User: The target is plasmid stabilization system protein from Actinomycetes: MSWTVWTEEIPAQTVLDMPVDLRRKTANFLRALAIEAGGAINLGRKPPGDAMDDFEVRYSLEVPGEPVIIEYMIMREAKEIRVSVLVWFH

The starting antibody Fv, numbered sequentially along each chain, is: VH: EVQLVESGGGLVQPGGSLRLSCAASGFTLSSYLMHWVRQAPGKGLEWVARIVPSNGDTNYADSVKGRFTISADTSKNTAYLQMNSLRAEDTAVYYCARDDIRRIIYDFDYWGQGTLVTVSS VL: DIQMTQSPSSLSASVGDRVTITCRASQDILNALAWYQQKPGKAPKLLIYSADNLQSGVPSRFSGSGSGTDFTLTISSLQPEDFATYYCQQGYDYPITFGQGTKVEIK

Predicted structure:
């Protein structure tokens, strides 16, 4: 079962407020991020982004070429990333 | 219980207009994307339009652009499809469908029962 | 626009058979693929999302696989209630597009 994305309410609303092109790019980036994070965990490698704590559960990164920063958590048992913060600079 | 109920379908002449409604219950419309998907008799599914009810943003299939207008009234928890300049090829069952943006996927987890629009002289 | 091509267009099978339906996207869509079941006179029902995630309430005999451009829906042991038309749908980019459908009939 491939890894999936779940966003918290505020990040979800931020995505809904984006222009159509940015919304599409951000959604597809999050899907790809879940797949890549899952692959990294399965191989014992670091997930994408910068670790935000010593427990290496929370990560942050920028959507390449877009003014969007994401913080996400690894939910290993659920095979899911959970997006806790999403900031759109505009 | 999540429920979507379409209404407003019927028989209309070419060039006519019709307004469809999609009444939602069991969830707040402003937290989702709402779509219309149609199916001509004996044919497959064709996406028509979507709205972001929280901010009013819309997107349309080329086949309906300029003729159809999707809208939403969050105070009534209802989405609408205003169909103008109707053509025979618009004859279809029209479904409304819900898309939970929190899952970051464009799929339709709940659908209404559909309402039939027949465009015929 | 992203074109979705299903194969086969129809099939006949017996109760208990393993059934496989394929869907091909005209470009890489990652895992942004859903499968729907539609019975005559009814709305479509979501079975599989994100290529291989089973929707809540859907029997475990349904499974999905694939990524990129090639995707498969499998019914491990066909039941009488599974005779229906199945659609794939890409959720990668607008316009949202569906495969043409696969009708599964009783042999």

All structures and binding effects here are computed predictions, not measurements.

In the first trial, are heavy Arg102→Ile and light Asp52→Asn predicted to strengthen or weaken binding?

Advisor: They are predicted to weaken it greatly. Heavy Arg102, in CDR-H3, lies against target Trp6 and Ala12 and pairs its backbone with target Thr7. Light Asp52, in CDR-L2, contacts target Met1 and hydrogen-bonds to Ser2. The variant cannot be placed reliably on the target, so its contacts are unknown, and neither substitution can be singled out. The starting design remains the running best.

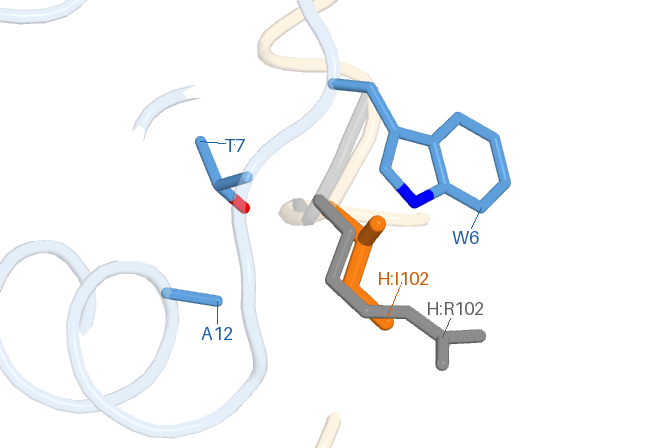
Heavy Arg102→Ile near target Trp6, Thr7 and Ala12, with the old side chain gray, the new one orange and target residues blue. In every panel, a dashed line is a polar contact in that particular model; the text counts only contacts that most of the models share.

User: Compared with the running best, does light Asn53→Ile improve predicted binding?

Advisor: No, predicted binding declines. Light Asn53, in CDR-L2, rests against target Met1, whereas isoleucine only grazes Met1 and Thr4. Light Tyr92 gains contact with target Arg31, but light Asn31 loses its hold on target Ile35. A branched, nonpolar side chain seems poorly suited to the target's N-terminus here.

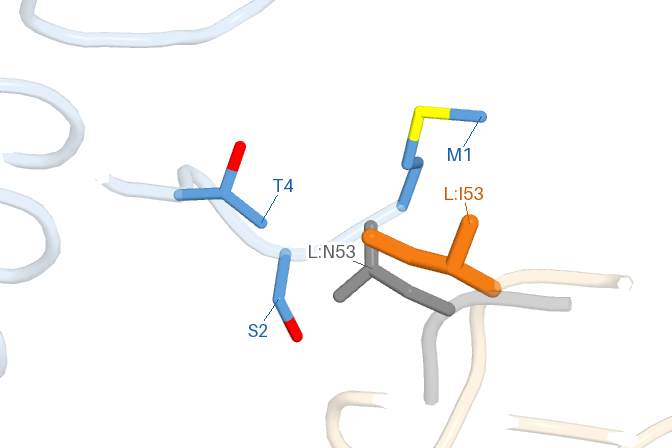
Light Asn53→Ile near target Met1, Ser2 and Thr4.

User: True or false: light Ala32→Gly with light Ser50→Asn is predicted to bind less tightly than the running best.

Advisor: False; predicted binding is roughly equal. Glycine gives up the contact that light Ala32's methyl group makes with target Arg31, while the longer light Asn50 settles against target Thr4, which serine only brushes. Light Asp93 also loses its packing against target Arg24. Gains and losses may cancel, and neither substitution is kept.

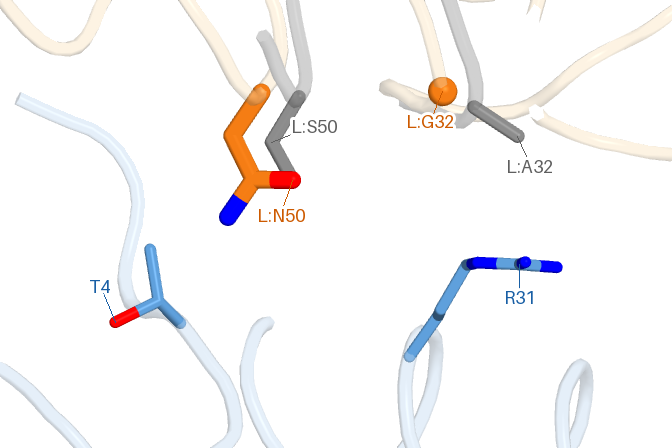
Light Ser50→Asn and Ala32→Gly near target Thr4 and Arg31.

User: Is the variant with heavy Leu33→Asn and heavy Ile104→Val predicted to be a stronger binder?

Advisor: Yes, it is predicted to be stronger, and it becomes the running best. In CDR-H1, heavy Asn33 gives up most of leucine's contact with target Leu16. In CDR-H3, heavy Val104 no longer reaches target Thr7, but keeps the nonpolar contacts with Val5, Ala27 and Leu30 and the backbone hydrogen bond to Arg31. Heavy Ile101 now meets target Ala12, and light Tyr92 gains a hydrogen bond to target Asn28. Smaller side chains may let the loops sit better, though this trial cannot divide the credit.

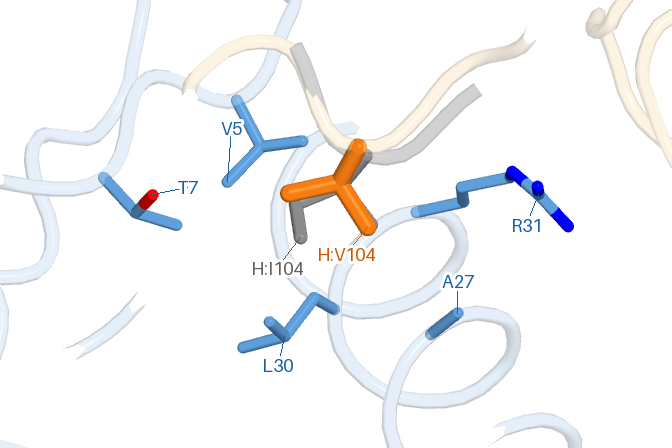
Heavy Ile104→Val among target Val5, Thr7, Ala27, Leu30 and Arg31.

User: Is light Asn31→Leu expected to enhance or reduce affinity?

Advisor: It is expected to do neither. In the running best, this CDR-L1 asparagine only skims target Ser2, Trp3 and Ile35. Leucine fits more closely against Ser2 and Ile35, and light Tyr92 gains contact with target Arg31, but light Ser50 loses its backbone hydrogen bond to target Ser2. That loss may offset the added packing, and asparagine stays.

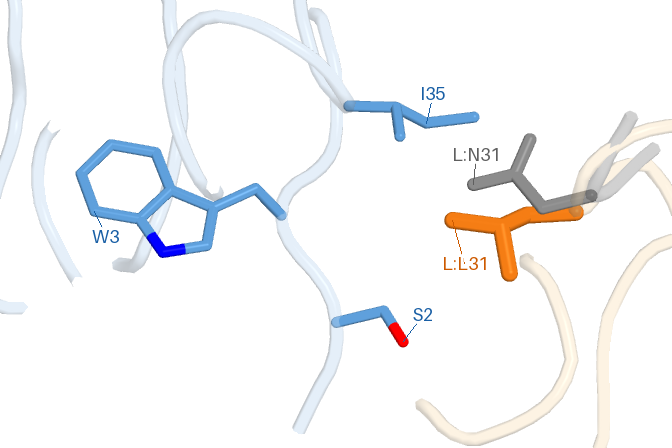
Light Asn31→Leu near target Ser2, Trp3 and Ile35.

User: Would heavy Val52→Ala be predicted to mature affinity?

Advisor: Yes, it is predicted to mature affinity, and it is carried forward. This CDR-H2 position touches target Leu16 with either side chain, while heavy Ile105 gains contact with target Arg31. A methyl group appears sufficient beside Leu16, and shedding valine's branches may let the heavy chain settle more comfortably.

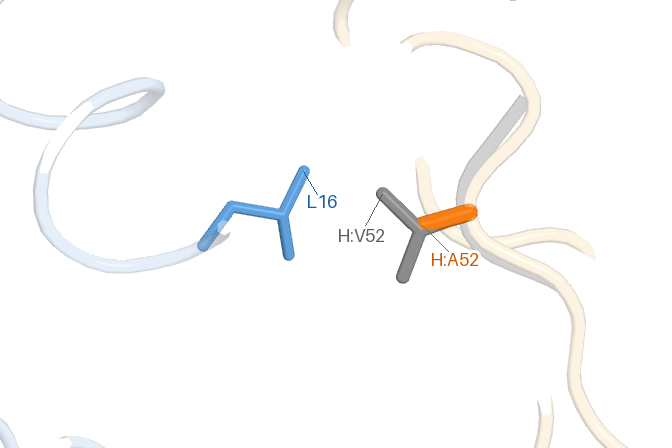
Heavy Val52→Ala beside target Leu16.

User: Are light Asp52→Glu and light Gly91→Leu together predicted to strengthen or weaken binding?

Advisor: They are predicted to weaken it, so both are dropped. Light Glu52 keeps the charge and a hydrogen bond to target Ser2, but loses aspartate's bond to the Ser2 backbone and its contact with Met1. In CDR-L3, light Leu91 adds bulk yet, like glycine, hardly reaches target Arg31. Heavy Ser30 and Ile101 lose contacts with target Gln13, and light Ser50 loses its bond to target Ser2. Either larger side chain might be shifting the fit.

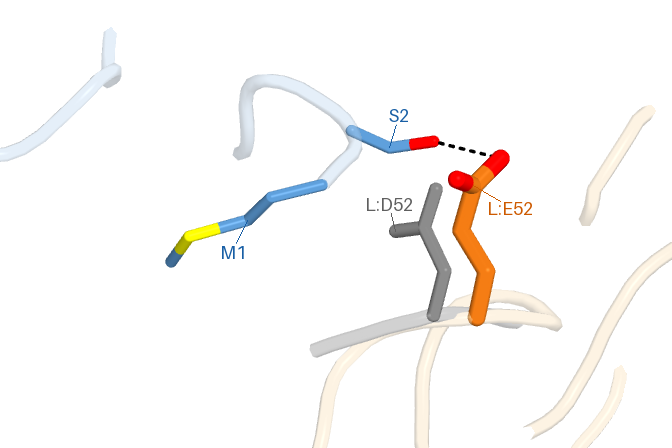
Light Asp52→Glu near target Met1 and Ser2.

User: Against the running best, does predicted binding improve with heavy Arg103→Lys and light Gly91→Ala?

Advisor: Yes, predicted binding improves, and both substitutions join the running best. Heavy Lys103 lies against target Trp6 as arginine does, and both offer a long, positively charged side chain suited to an aromatic ring. Light Ala91, like glycine, is only marginally in contact with target Arg31. Alanine might steady CDR-L3 by limiting backbone flexibility, but the contacts do not explain the gain.

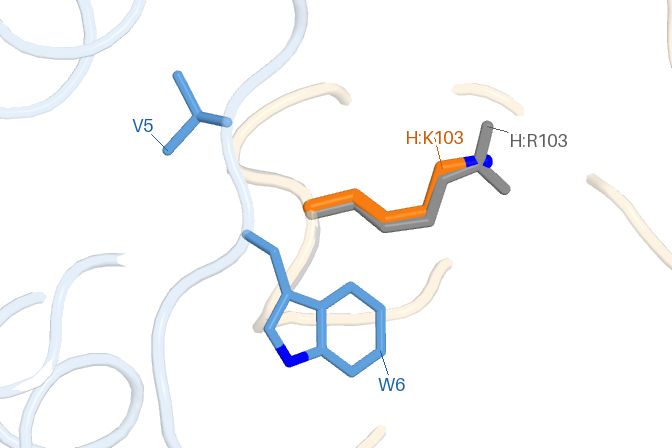
Heavy Arg103→Lys near target Val5 and Trp6.

User: True or false: light Asn53→Arg is predicted to bind less tightly than the running best.

Advisor: False; predicted binding is about equal, and asparagine stays. Light Asn53 by now both touches target Met1 and hydrogen-bonds to the Ser2 backbone. Arginine keeps these interactions and adds bonds to target Thr4 and the backbones of Ala78 and Lys79. However, light Ser50 and Asp52 lose contacts with target Ser2, and heavy Asp100 leaves target Trp6. This position seems to accept polar side chains of different lengths, without profiting from extra reach.

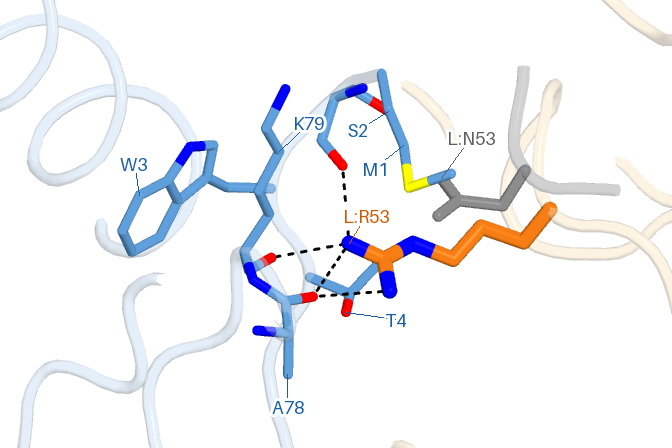
Light Asn53→Arg near target Met1, Ser2, Thr4, Ala78 and Lys79.

User: Do heavy Asn33→Leu and light Ala91→Gly, both starting residues, give a stronger predicted binder?

Advisor: No, the predicted binder is weaker, so both reversals are dropped. Heavy Leu33 regains contact with target Leu16, and light Gly91 makes a backbone hydrogen bond to target Arg31. Yet heavy Ala52 loses Leu16, heavy Asp100 loses target Trp6, and heavy Arg102 loses a backbone bond to target Thr7. The local gains seem to cost contacts elsewhere. At least one of heavy Asn33 and light Ala91 appears to help, despite scarcely touching the target.

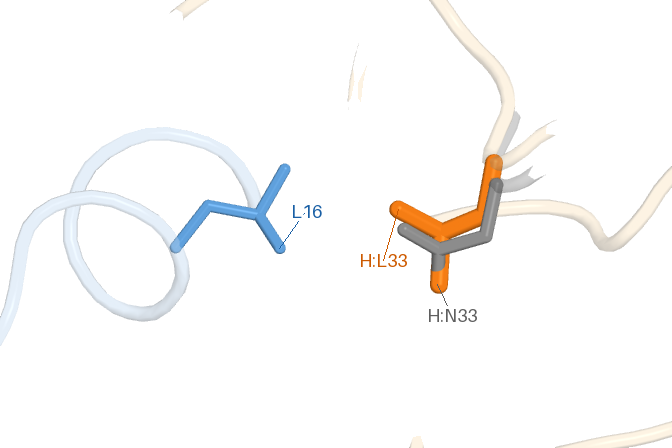
Heavy Asn33→Leu beside target Leu16.

User: Is heavy Val104→Leu expected to be affinity-enhancing or affinity-reducing?

Advisor: It is expected to be neither, and valine stays. Leucine trades contacts with target Val5 and Ala27 for one with Thr7, keeping Leu30 and the backbone hydrogen bond to Arg31. This largely nonpolar patch between the target's strand and helix seems to accommodate either aliphatic shape.

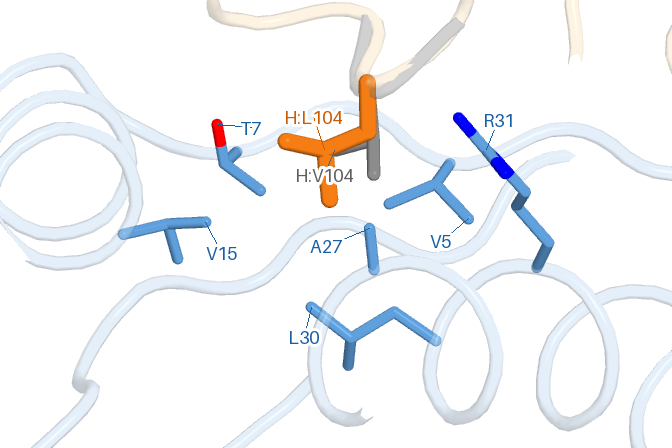
Heavy Val104→Leu among target Val5, Thr7, Ala27, Leu30 and Arg31.

User: Would heavy Tyr106→Phe with light Asp52→Gln count as affinity-maturing in the predictions?

Advisor: No, predicted affinity stays flat, and neither is kept. At heavy 106, in CDR-H3, both rings only brush target Arg31, so the hydroxyl seems to matter little. Light Gln52 loses aspartate's hydrogen bonds to target Ser2 and retains just a faint contact with Met1 and Ser2. Those bonds appear dispensable, at least in this pairing, which cautions against blaming light 52 alone for the earlier declines.

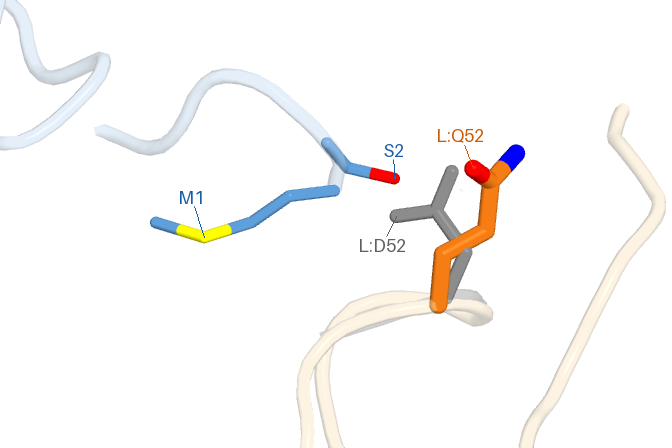
Light Asp52→Gln near target Met1 and Ser2.

User: Are heavy Lys103→Arg and heavy Val104→Ile predicted to strengthen or weaken binding?

Advisor: Neither; predicted binding stays about the same, and the running best is unchanged. Heavy Arg103 meets target Trp6 as lysine does. Heavy Ile104 keeps valine's contacts and adds target Thr7 and Val15, while heavy Asp100 slips off target Trp6 and heavy Arg102 packs less against Thr7. Since restoring these starting residues costs nothing evident, the earlier gains may owe more to their partners, heavy Asn33 and light Ala91, though neither is tested alone.

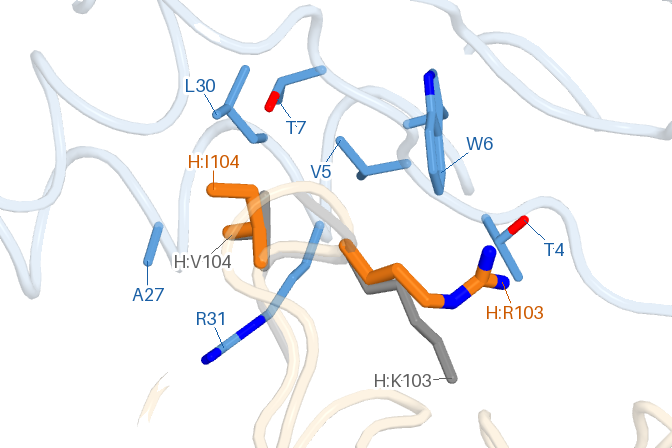
Heavy Val104→Ile and Lys103→Arg near target Val5, Trp6, Thr7, Ala27, Leu30 and Arg31.

User: Compared with the running best, do light Leu30→Ile and light Asn31→Leu improve predicted binding?

Advisor: No, predicted binding is on a par, and neither is adopted. Light Leu30 sits against target Arg31 and Ala32, whereas isoleucine only skims Arg31 and Ile35. Light 31 contacts target Ile35 as either asparagine or leucine. Light Ser50 again loses its bond to target Ser2, and heavy Arg102 gains contact with target Glu9. This part of CDR-L1 seems fairly tolerant.

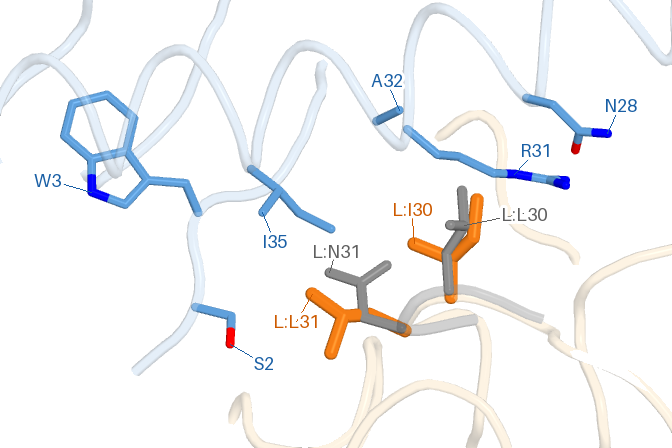
Light Asn31→Leu and Leu30→Ile near target Ser2, Arg31, Ala32 and Ile35.

User: True or false: heavy Asn55→Lys with heavy Asp100→Ile is predicted to bind less tightly than the running best.

Advisor: True, it is predicted to bind far less tightly, and both are discarded. Heavy Asn55, in CDR-H2, hydrogen-bonds to target Asp17 and the Leu16 backbone. Lysine touches Asp17 but makes neither bond and, despite its opposite charge, forms no salt bridge. Heavy Ile100 loses most of aspartate's contact with target Trp6. Heavy Ser30, Ser31 and Ile101 also lose contacts with target Gln13, Glu9 and Ala12, respectively. A loosened grip along that helix is a plausible cause, but either substitution could be responsible.

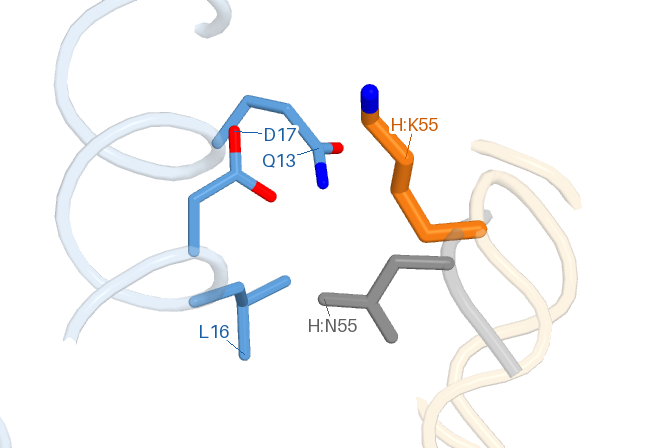
Heavy Asn55→Lys near target Gln13, Leu16 and Asp17.

User: Is the variant with heavy Tyr106→Arg and light Tyr49→Met a stronger predicted binder?

Advisor: No, it is predicted to be weaker. Heavy Tyr106 grazes target Arg31, and light Tyr49, a framework residue, grazes target Thr4. Neither replacement keeps a stable contact. Heavy Asp100 also loses target Trp6, and light Asn53 loses its bond to the target Ser2 backbone. The rings may support the binding loops, or the new arginine may be repelled by target Arg31; the pairing leaves this open.

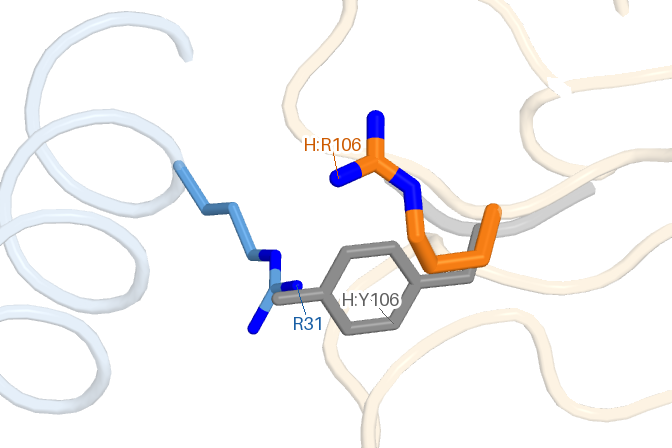
Heavy Tyr106→Arg near target Arg31.

User: Which design is best overall, and what does this target want from a binder?

Advisor: The best carries heavy Leu33→Asn, Val52→Ala, Arg103→Lys and Ile104→Val, plus light Gly91→Ala. It is predicted to bind far better than the starting design, with a confidently modelled interface.

Its sequence is: VH: EVQLVESGGGLVQPGGSLRLSCAASGFTLSSYNMHWVRQAPGKGLEWVARIAPSNGDTNYADSVKGRFTISADTSKNTAYLQMNSLRAEDTAVYYCARDDIRKVIYDFDYWGQGTLVTVSS VL: DIQMTQSPSSLSASVGDRVTITCRASQDILNALAWYQQKPGKAPKLLIYSADNLQSGVPSRFSGSGSGTDFTLTISSLQPEDFATYYCQQAYDYPITFGQGTKVEIK

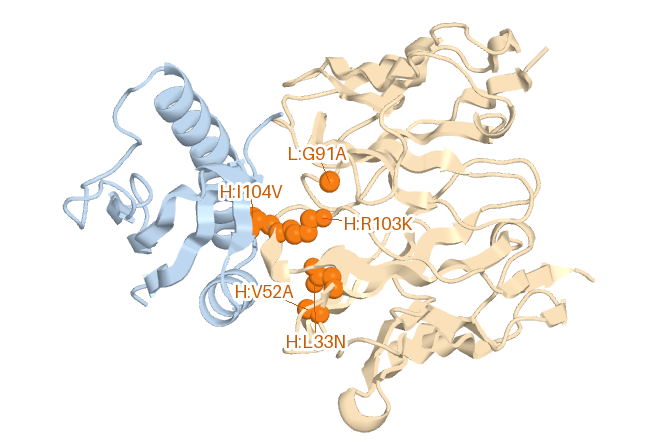
The final complex, with the target pale blue, the binder pale orange and side chains that differ from the start as orange spheres.

The predictions favor a central CDR-H3, with heavy Ile101 against target Ala12, Gln13 and Leu16, heavy Arg102 paired through its backbone with target Thr7, and lysine or arginine at heavy 103 beside target Trp6. Heavy 104 suits valine, isoleucine or leucine near target Leu30, with its backbone bonded to target Arg31.

Beside target Leu16, they favor a small alanine at heavy 52, the only gain traced to a single substitution, and keeping heavy Asn55 for its hydrogen bonds. Heavy Asn33 with light Ala91 is preferred over leucine with glycine. Light 53 suits a polar side chain at the target's N-terminus. The best design also retains light Tyr92 at target Asn28, and salt bridges from heavy Asp57 and light Asp93 to target Arg23 and Arg24, though none of these is varied.

The predictions argue against isoleucine at light 53 and, with the doubt that comes from paired substitutions, against leucine at light 91, replacing heavy Arg102, Asn55 or Asp100, and removing the aromatic rings at heavy 106 and light 49. Larger side chains that add local contacts tend to lose others, so the predictions favor modest ones that preserve the fit across both chains.